A lysine on a helix near the target's N-terminus is the most distinctive residue of this site: its long, positively charged side chain is surrounded by loops from both chains of an antibody Fv. The target is an ASCH domain-containing protein from the TACK group.

Target sequence: MPTFLAKKEVFIWLMQGKKTIDVRKGNPQRGGTIQFICGPHRLLLRVVETQSGRLSDVIRPDNFRQVIPSATSVDDAVAYLRRIYGVYDGVFTAYTVAP

Starting Fv: VH: QVQLPESGPRLVKPSETLSLTCSVSGEIYSLSVHIDTWIRQHPGKGLEWIGNIYYNGNPLYSPSLKTRLTISIDTSKNQFYLRLNSATAADTAVYYCARLLWDLKRNTNDIIYKQVWGQGTTVTVSS VL: DIVMTQSPLSLPVTPGEPASISCRSSQSLDDNDDYDYLDWYLQKPGQSPQLLIYLGSNRASGVPDRFSGSGSGTYFTLKISRVEAEDVGVYYCMQDLSSPPTFGQGTKVEIK

Predicted complex (target, then binder):
Amino acid sequence: MPTFLAKKEVFIWLMQGKKTIDVRKGNPQRGGTIQFICGPHRLLLRVVETQSGRLSDVIRPDNFRQVIPSATSVDDAVAYLRRIYGVYDGVFTAYTVAP
Amino acid sequence: QVQLPESGPRLVKPSETLSLTCSVSGEIYSLSVHIDTWIRQHPGKGLEWIGNIYYNGNPLYSPSLKTRLTISIDTSKNQFYLRLNSATAADTAVYYCARLLWDLKRNTNDIIYKQVWGQGTTVTVSS
Amino acid sequence: DIVMTQSPLSLPVTPGEPASISCRSSQSLDDNDDYDYLDWYLQKPGQSPQLLIYLGSNRASGVPDRFSGSGSGTYFTLKISRVEAEDVGVYYCMQDLSSPPTFGQGTKVEIK
């Protein structure tokens, strides 16, 4: 079961169900459930599917709001993730999650 | 007005189960993230977190109590519960329930905390 | 467990004067995500606790602007710019970075 840290606002989006896609560096980690952690708080979500590729492959016009609910465009969602991941230009995995 | 009265037996014999109900009235919470929390306060002492339960039914327990502790929720009754098995005199305290609400301000995504607390109920564990 | 140490434990105040309470944690409460996981509560006599400040410096809804929180890392301060009679009670800091969440010992604020 992969364990992912989420800053407070990301954790709130996941709990609200507004964020249903979580994008991480690297190839897919194995497991049917992800544990998201913020401080002492934990949220378990099922992995529905995964998609891997470059950042521009996994964030699209049809899904960017499920990745970053506050984003107004694909570019806005990418910029949000670049603040977290920097200039890393390798594989990203998008995890689609559900309760 | 949102209210969270705690209810349950106020006198518990040693080795028996301390059992409390928190009833939430005055608000429909399906539109907000909420975390339902138990906190206690021993006589003349400060606050101690016991545990919480998320609106999806997942609990989180204080490590010192977790072997004796069950927290559960019934969303259809808008209630959440505390059960503490094998009570001892050390469990004598005022028990509070609280509902924590986390949200994000629409335009800025600034984080907003809101909380509503019960009035507290004294539970005495004594033979 | 993260230990939270408050100072002073007793704070007699004169209405209209400023007051300051400090809280020190045994570990940094900054998780490198732009938040300090430190909250402040007030428990007025005979009442349940109420949230004053969350995530280091954010005032909770309905809390007067005479209350402010500051600090980072392991050292945090709650300030009341001008104490009022209704501000008496016990103030607690609490960390929300690590399980279990833990409270300071409390600071009792009284009118002298």

Numbering runs sequentially along each chain. The lysine is target K8, on a helix that also presents E9, I12, W13, M15 and Q16. Nearby, target P40 and H41 form a second patch. Every structure and every change in binding described here comes from a computational model that scores predicted interfaces, and none is measured. Each candidate is built on and compared with the reference, the best design so far.

The first candidate is heavy-chain N58Q + L104V. N58, in CDR-H2, grazes target L44, while L104, in CDR-H3, lies against target E9, I12 and W13. It is far superior by the score and becomes the reference. V104 keeps the same partners, Q58 brushes target R42, L43 and L44, and heavy-chain N109 now rests on target W13. The compact valine may seat the loop better against the helix, though either mutation could be responsible.

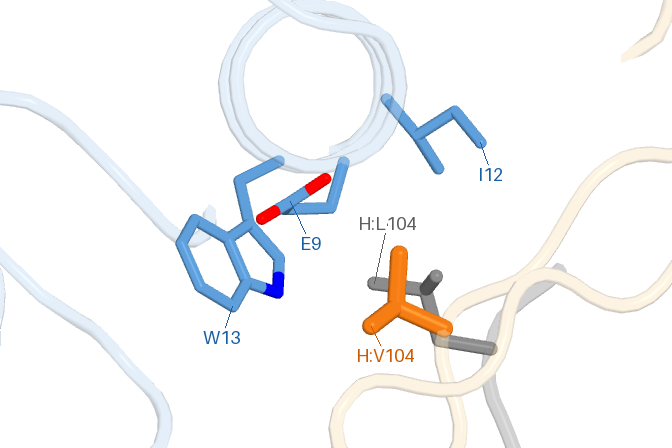
Heavy-chain L104V beside target E9, I12 and W13, with the old side chain gray, the new one orange and target residues blue. These views use one predicted model apiece and draw its polar contacts as dashes; only those that persist from model to model count as bonds in the text.

Next comes heavy-chain V33Y + D103T + V104L + light-chain Y37Q. V33 touches target M15 and Q16, D103 hydrogen-bonds to Q16, V104 sits on the helix, and Y37 lies against target K8 and C38. By the score, the result is far inferior. Y33 and T103 keep their partners, but L104 misses E9, and Q37 trades aromatic packing for a hydrogen bond to K8. Heavy-chain L60, W102 and N109 also lose packing, suggesting a looser fit overall.

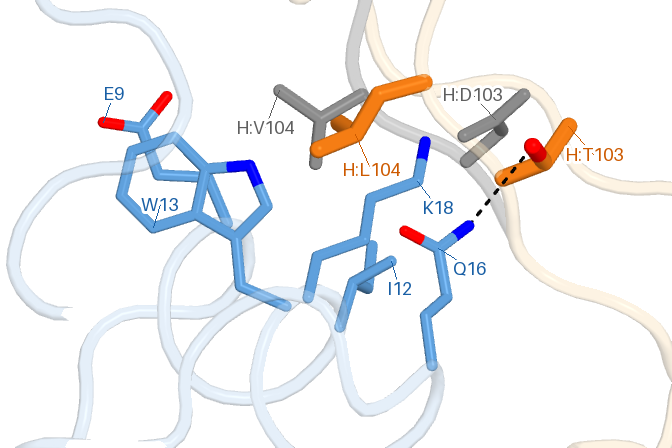
Heavy-chain V104L and D103T with target E9, I12, W13, Q16 and K18.

In heavy-chain N52H + light-chain L97V, N52 starts out skimming target H41, and L97 skimming target G39 and P40. The score is essentially unchanged. H52 settles against H41 and heavy-chain Q58 hydrogen-bonds to the backbone of target R42, while V97 stays peripheral. Added contacts do not always improve a prediction.

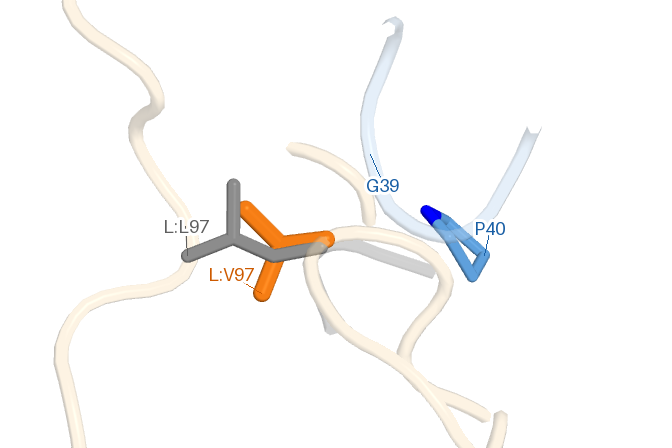
Light-chain L97V near target G39 and P40.

Heavy-chain I111E + light-chain D96M replaces an isoleucine lying across target K8, E9 and I12, and an aspartate that rests on target P40 and hydrogen-bonds to H41. This candidate scores as far inferior, and the model cannot place it reliably. Plausibly, glutamate is unwelcome beside hydrophobic I12 and acidic E9, while methionine cannot replace the aspartate's polar bond.

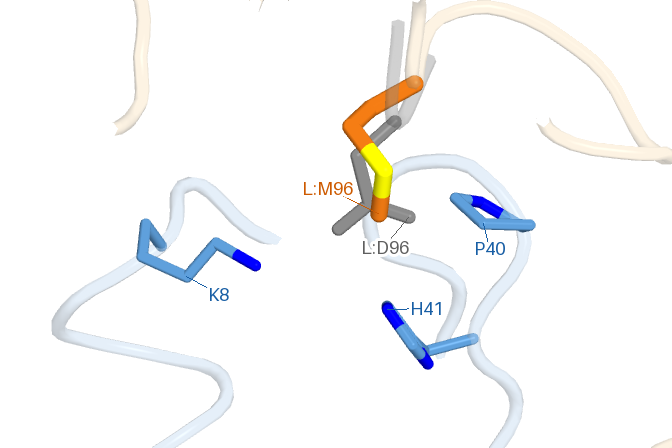
Light-chain D96M, laid onto the earlier design's pose, with target K8, P40 and H41.

With heavy-chain N107K + light-chain D33G, the affected residues are N107, which has no stable partner, and D33, which leans on target K7. The candidate is level with the reference. Neither new residue holds a contact, so the packing on K7 appears dispensable here.

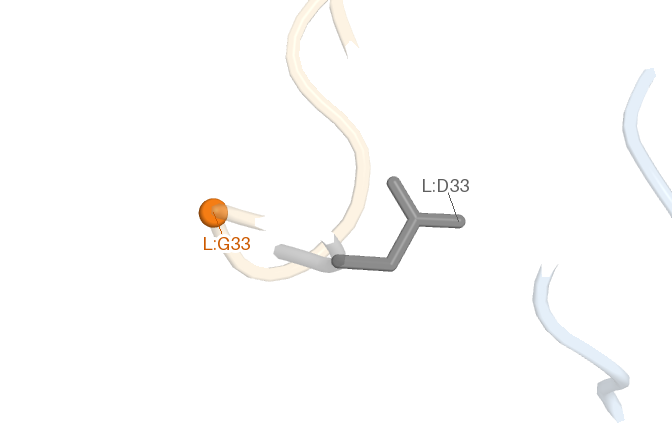
Light-chain D33G, with the old binder laid onto the new pose and no target residue close enough to draw.

Heavy-chain L60M + light-chain S98T concerns target P40, which L60 presses against and S98 only grazes. The score hardly moves. Both replacements keep those roles, as one might expect when hydrophobic replaces hydrophobic and one small hydroxyl side chain replaces another.

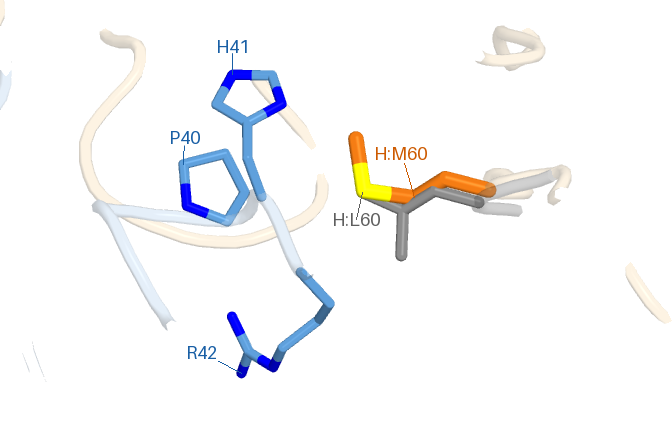
Heavy-chain L60M beside target P40, H41 and R42.

Heavy-chain N52D + light-chain D96S alters the light touch of N52 on target H41 and the hold of D96 on P40 and H41. The score rates it far inferior. D52 makes no lasting contact, and S96 loses the hydrogen bond and only brushes P40. Heavy-chain Y54 gains target M15, but heavy-chain I35 loses it, heavy-chain Y113 releases target K8, and light-chain Y37 leaves target C38. Both replacements of D96 accompany large declines, which points to the aspartate without isolating it.

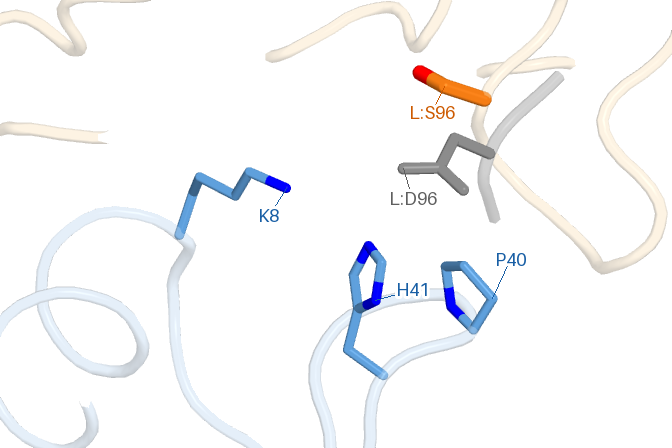
Light-chain D96S with target K8, P40 and H41.

Now consider heavy-chain R106Y + I111F + light-chain Y37Q + L97Y. On the target, R106 skims S70, I111 covers K8, E9 and I12, Y37 meets K8 and C38, and L97 skims G39 and P40. The combination is far inferior by the score. Y106 loses contact, F111 and Y97 keep their partners, and Q37 again swaps packing for a hydrogen bond to K8. Heavy-chain V104 and N109 leave target W13, and heavy-chain L60 leaves P40. The bulky phenylalanine may displace CDR-H3, although the loss of Y37 is equally suspect.

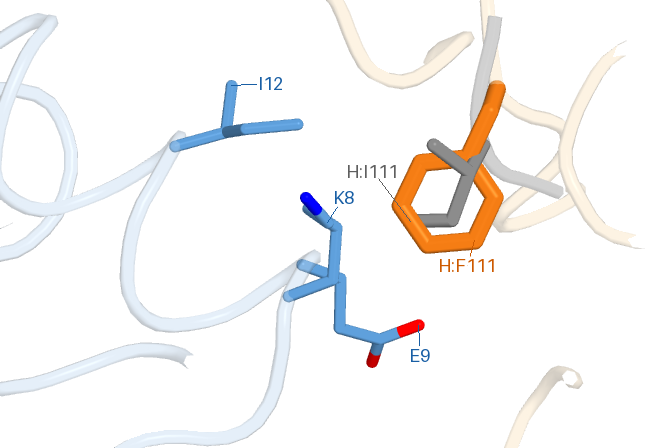
Heavy-chain I111F with target K8, E9 and I12.

Light-chain L55Y + S98D changes a leucine in contact with target K8 and a serine at the edge of target P40. Here the score is plainly inferior. Y55 packs against K8 and hydrogen-bonds to it, while D98 brushes target G39, P40 and R42. However, light-chain Y37 loses K8, light-chain D33 loses target K7, and heavy-chain L60 loses P40. The added ring may crowd out the lysine's existing neighbors.

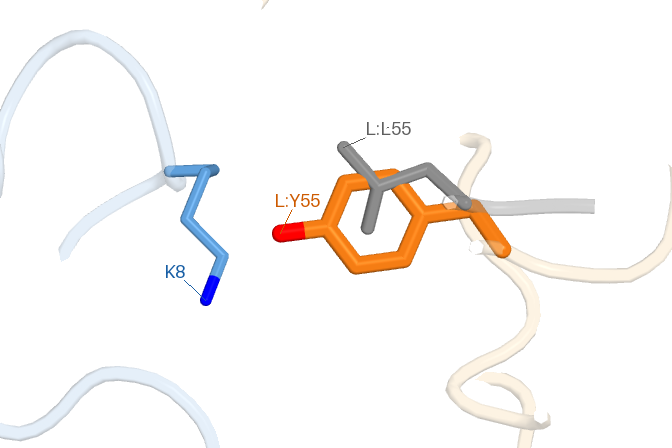
Light-chain L55Y beside target K8.

The next candidate is heavy-chain I35T + Y55I + light-chain L55V + S99L. I35 and Y55 both rest on target M15, with Y55 also hydrogen-bonding to its backbone; L55 touches target K8, and S99 grazes target P40. It roughly ties with the reference. T35 retains only a faint contact, and I55 and V55 hold none, while L99 packs against P40 and light-chain Y35 gains target K7. Either the lost contacts matter little or the gains offset them.

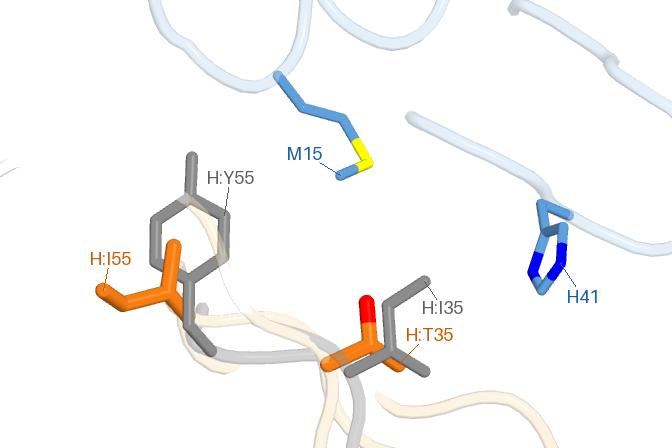
Heavy-chain I35T and Y55I with target M15 and H41.

In heavy-chain V33L + Y113F, the valine lies against target M15 and Q16, and the tyrosine hydrogen-bonds to target K8. The score marks this pair as inferior. L33 keeps its partners, but F113, lacking the hydroxyl, lets go of K8. Heavy-chain Y55 loses its bond to M15, heavy-chain W102 leaves target F11, and light-chain Y37 leaves K8. The missing hydroxyl is a likely cause, though both larger residues tried at position 33 also appear in inferior candidates.

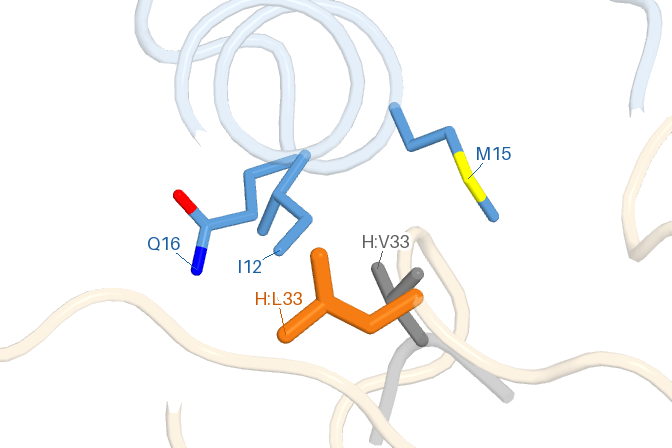
Heavy-chain V33L with target I12, M15 and Q16.

Heavy-chain I111V + light-chain L97R revisits the isoleucine on target K8, E9 and I12 and the leucine bordering target G39 and P40. This candidate is superior by the score and takes over as the reference. Both new residues keep the old contacts, so these do not explain the gain. A small, branched hydrophobe may suit position 111, which would also fit the results with glutamate and phenylalanine.

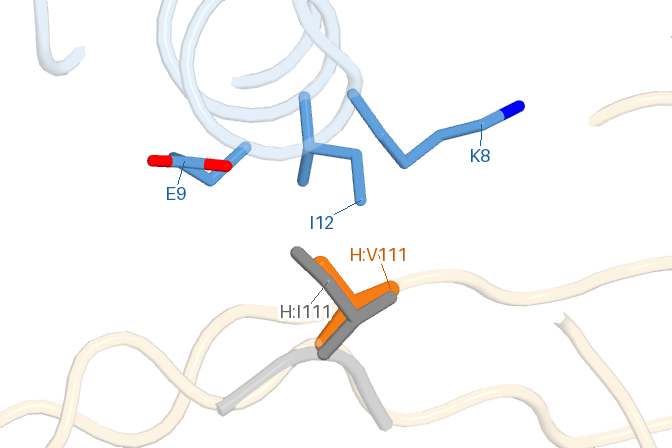
Heavy-chain I111V against target K8, E9 and I12.

Then comes heavy-chain R106P + light-chain Y35K + S98G + P101I. In the current reference, R106 is near the like charge of target R65, and Y35 packs against target K8 and hydrogen-bonds to E9. S98 brushes target G39 and P40, and P101 rests on P40. The score finds the candidate superior, making it the new reference. K35 keeps K8 and forms a salt bridge with E9, P106 just reaches target S70, and G98 and I101 stay by P40. Light-chain D33 gains a hydrogen bond to the K8 backbone, while light-chain L55 and S99 lose packing. Pairing opposite charges and removing a repulsion are plausible contributors, but neither is tested alone.

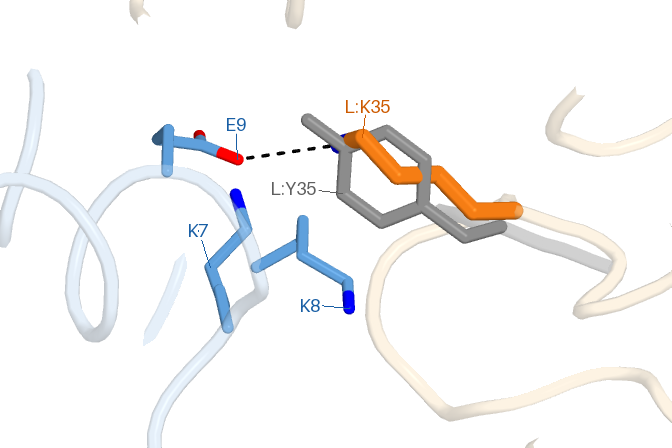
Light-chain Y35K with target K7, K8 and E9.

For heavy-chain L31S + light-chain S99N, the starting points are L31, with no consistent contact, and S99, at the fringe of target P40. There is no appreciable change in the score. Both replacements stay peripheral, which probably explains the tolerance, although heavy-chain Q58 loses packing on target L44.

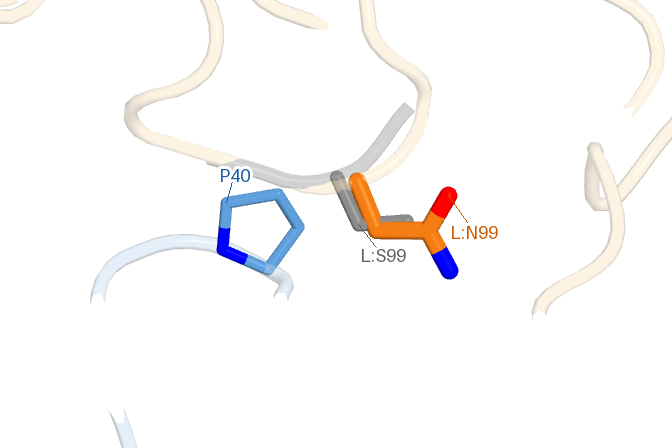
Light-chain S99N near target P40.

Heavy-chain N52E + light-chain K35L + Y37A + G98A involves N52 beside target H41, K35 on target K8 and E9, Y37 on target K8 and C38, and G98 beside target P40. Against the reference it is far inferior by the score, with no trustworthy pose. Leucine cannot form the salt bridge and alanine lacks the ring, so the surroundings of K8 probably suffer. An acid at heavy-chain 52 also accompanies a large decline again.

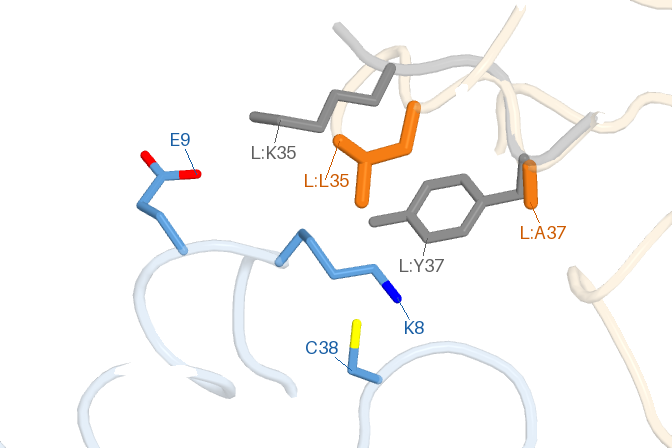
Light-chain K35L and Y37A, laid onto the earlier design's pose, with target K8, E9 and C38.

Heavy-chain P106Q + light-chain S99F replaces residues that only graze target S70 and P40, respectively. The score stays about where it was. Q106 and F99 each pack against those partners, while heavy-chain Q58 loses target L44. Extra packing at these edges seems to add little.

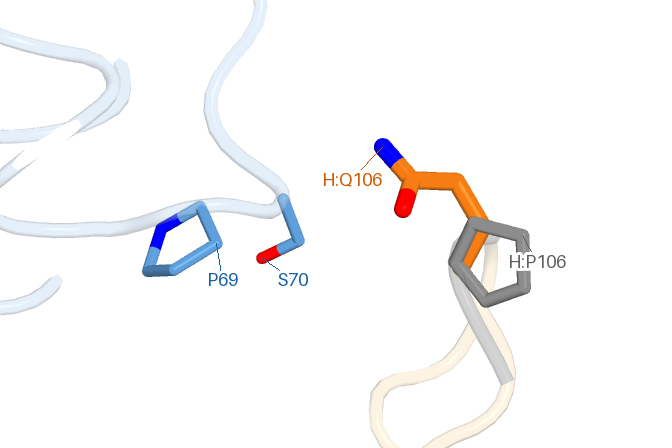
Heavy-chain P106Q with target P69 and S70.

The best design carries heavy-chain N58Q + L104V + R106P + I111V and light-chain Y35K + L97R + S98G + P101I. It is far superior to the start by the score, and its predicted interface is confident.

Final Fv: VH: QVQLPESGPRLVKPSETLSLTCSVSGEIYSLSVHIDTWIRQHPGKGLEWIGNIYYNGQPLYSPSLKTRLTISIDTSKNQFYLRLNSATAADTAVYYCARLLWDVKPNTNDVIYKQVWGQGTTVTVSS VL: DIVMTQSPLSLPVTPGEPASISCRSSQSLDDNDDKDYLDWYLQKPGQSPQLLIYLGSNRASGVPDRFSGSGSGTYFTLKISRVEAEDVGVYYCMQDRGSPITFGQGTKVEIK

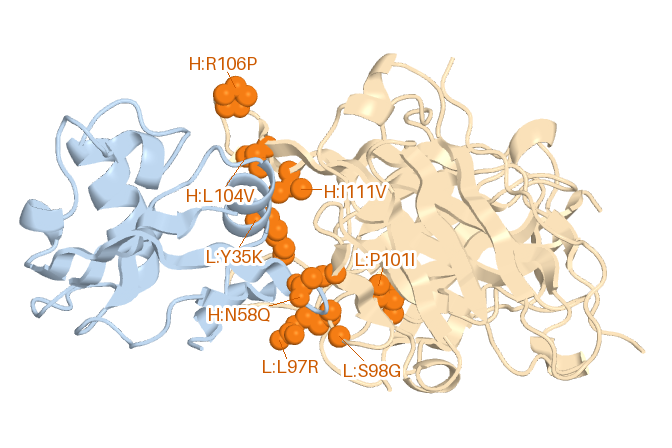
The final complex, with the target pale blue, the binder pale orange and side chains that differ from the start as orange spheres.

The predictions favor a binder that encloses target K8 with the rings of heavy-chain W102 and light-chain Y37 and the hydroxyl of heavy-chain Y113. Along the same helix, they favor compact hydrophobes against target I12, valines at heavy-chain 104 and 111, and a lysine at light-chain 35 opposite target E9. Target M15 and Q16 are met by a small heavy-chain V33 and a hydrogen-bonding heavy-chain D103. At the second patch, the favored arrangement keeps light-chain D96 and heavy-chain Y54 bonded to target H41, with hydrophobic heavy-chain 60 and light-chain 101 on P40. Heavy-chain 31 and 107 and light-chain 99 appear tolerant.

Because mutations always come in groups, the cautions are inferences. The predictions argue against replacing light-chain Y37 or D96, removing the hydroxyl of heavy-chain Y113, enlarging heavy-chain 33 or 111 or light-chain 55, and placing acids at heavy-chain 52 or 111.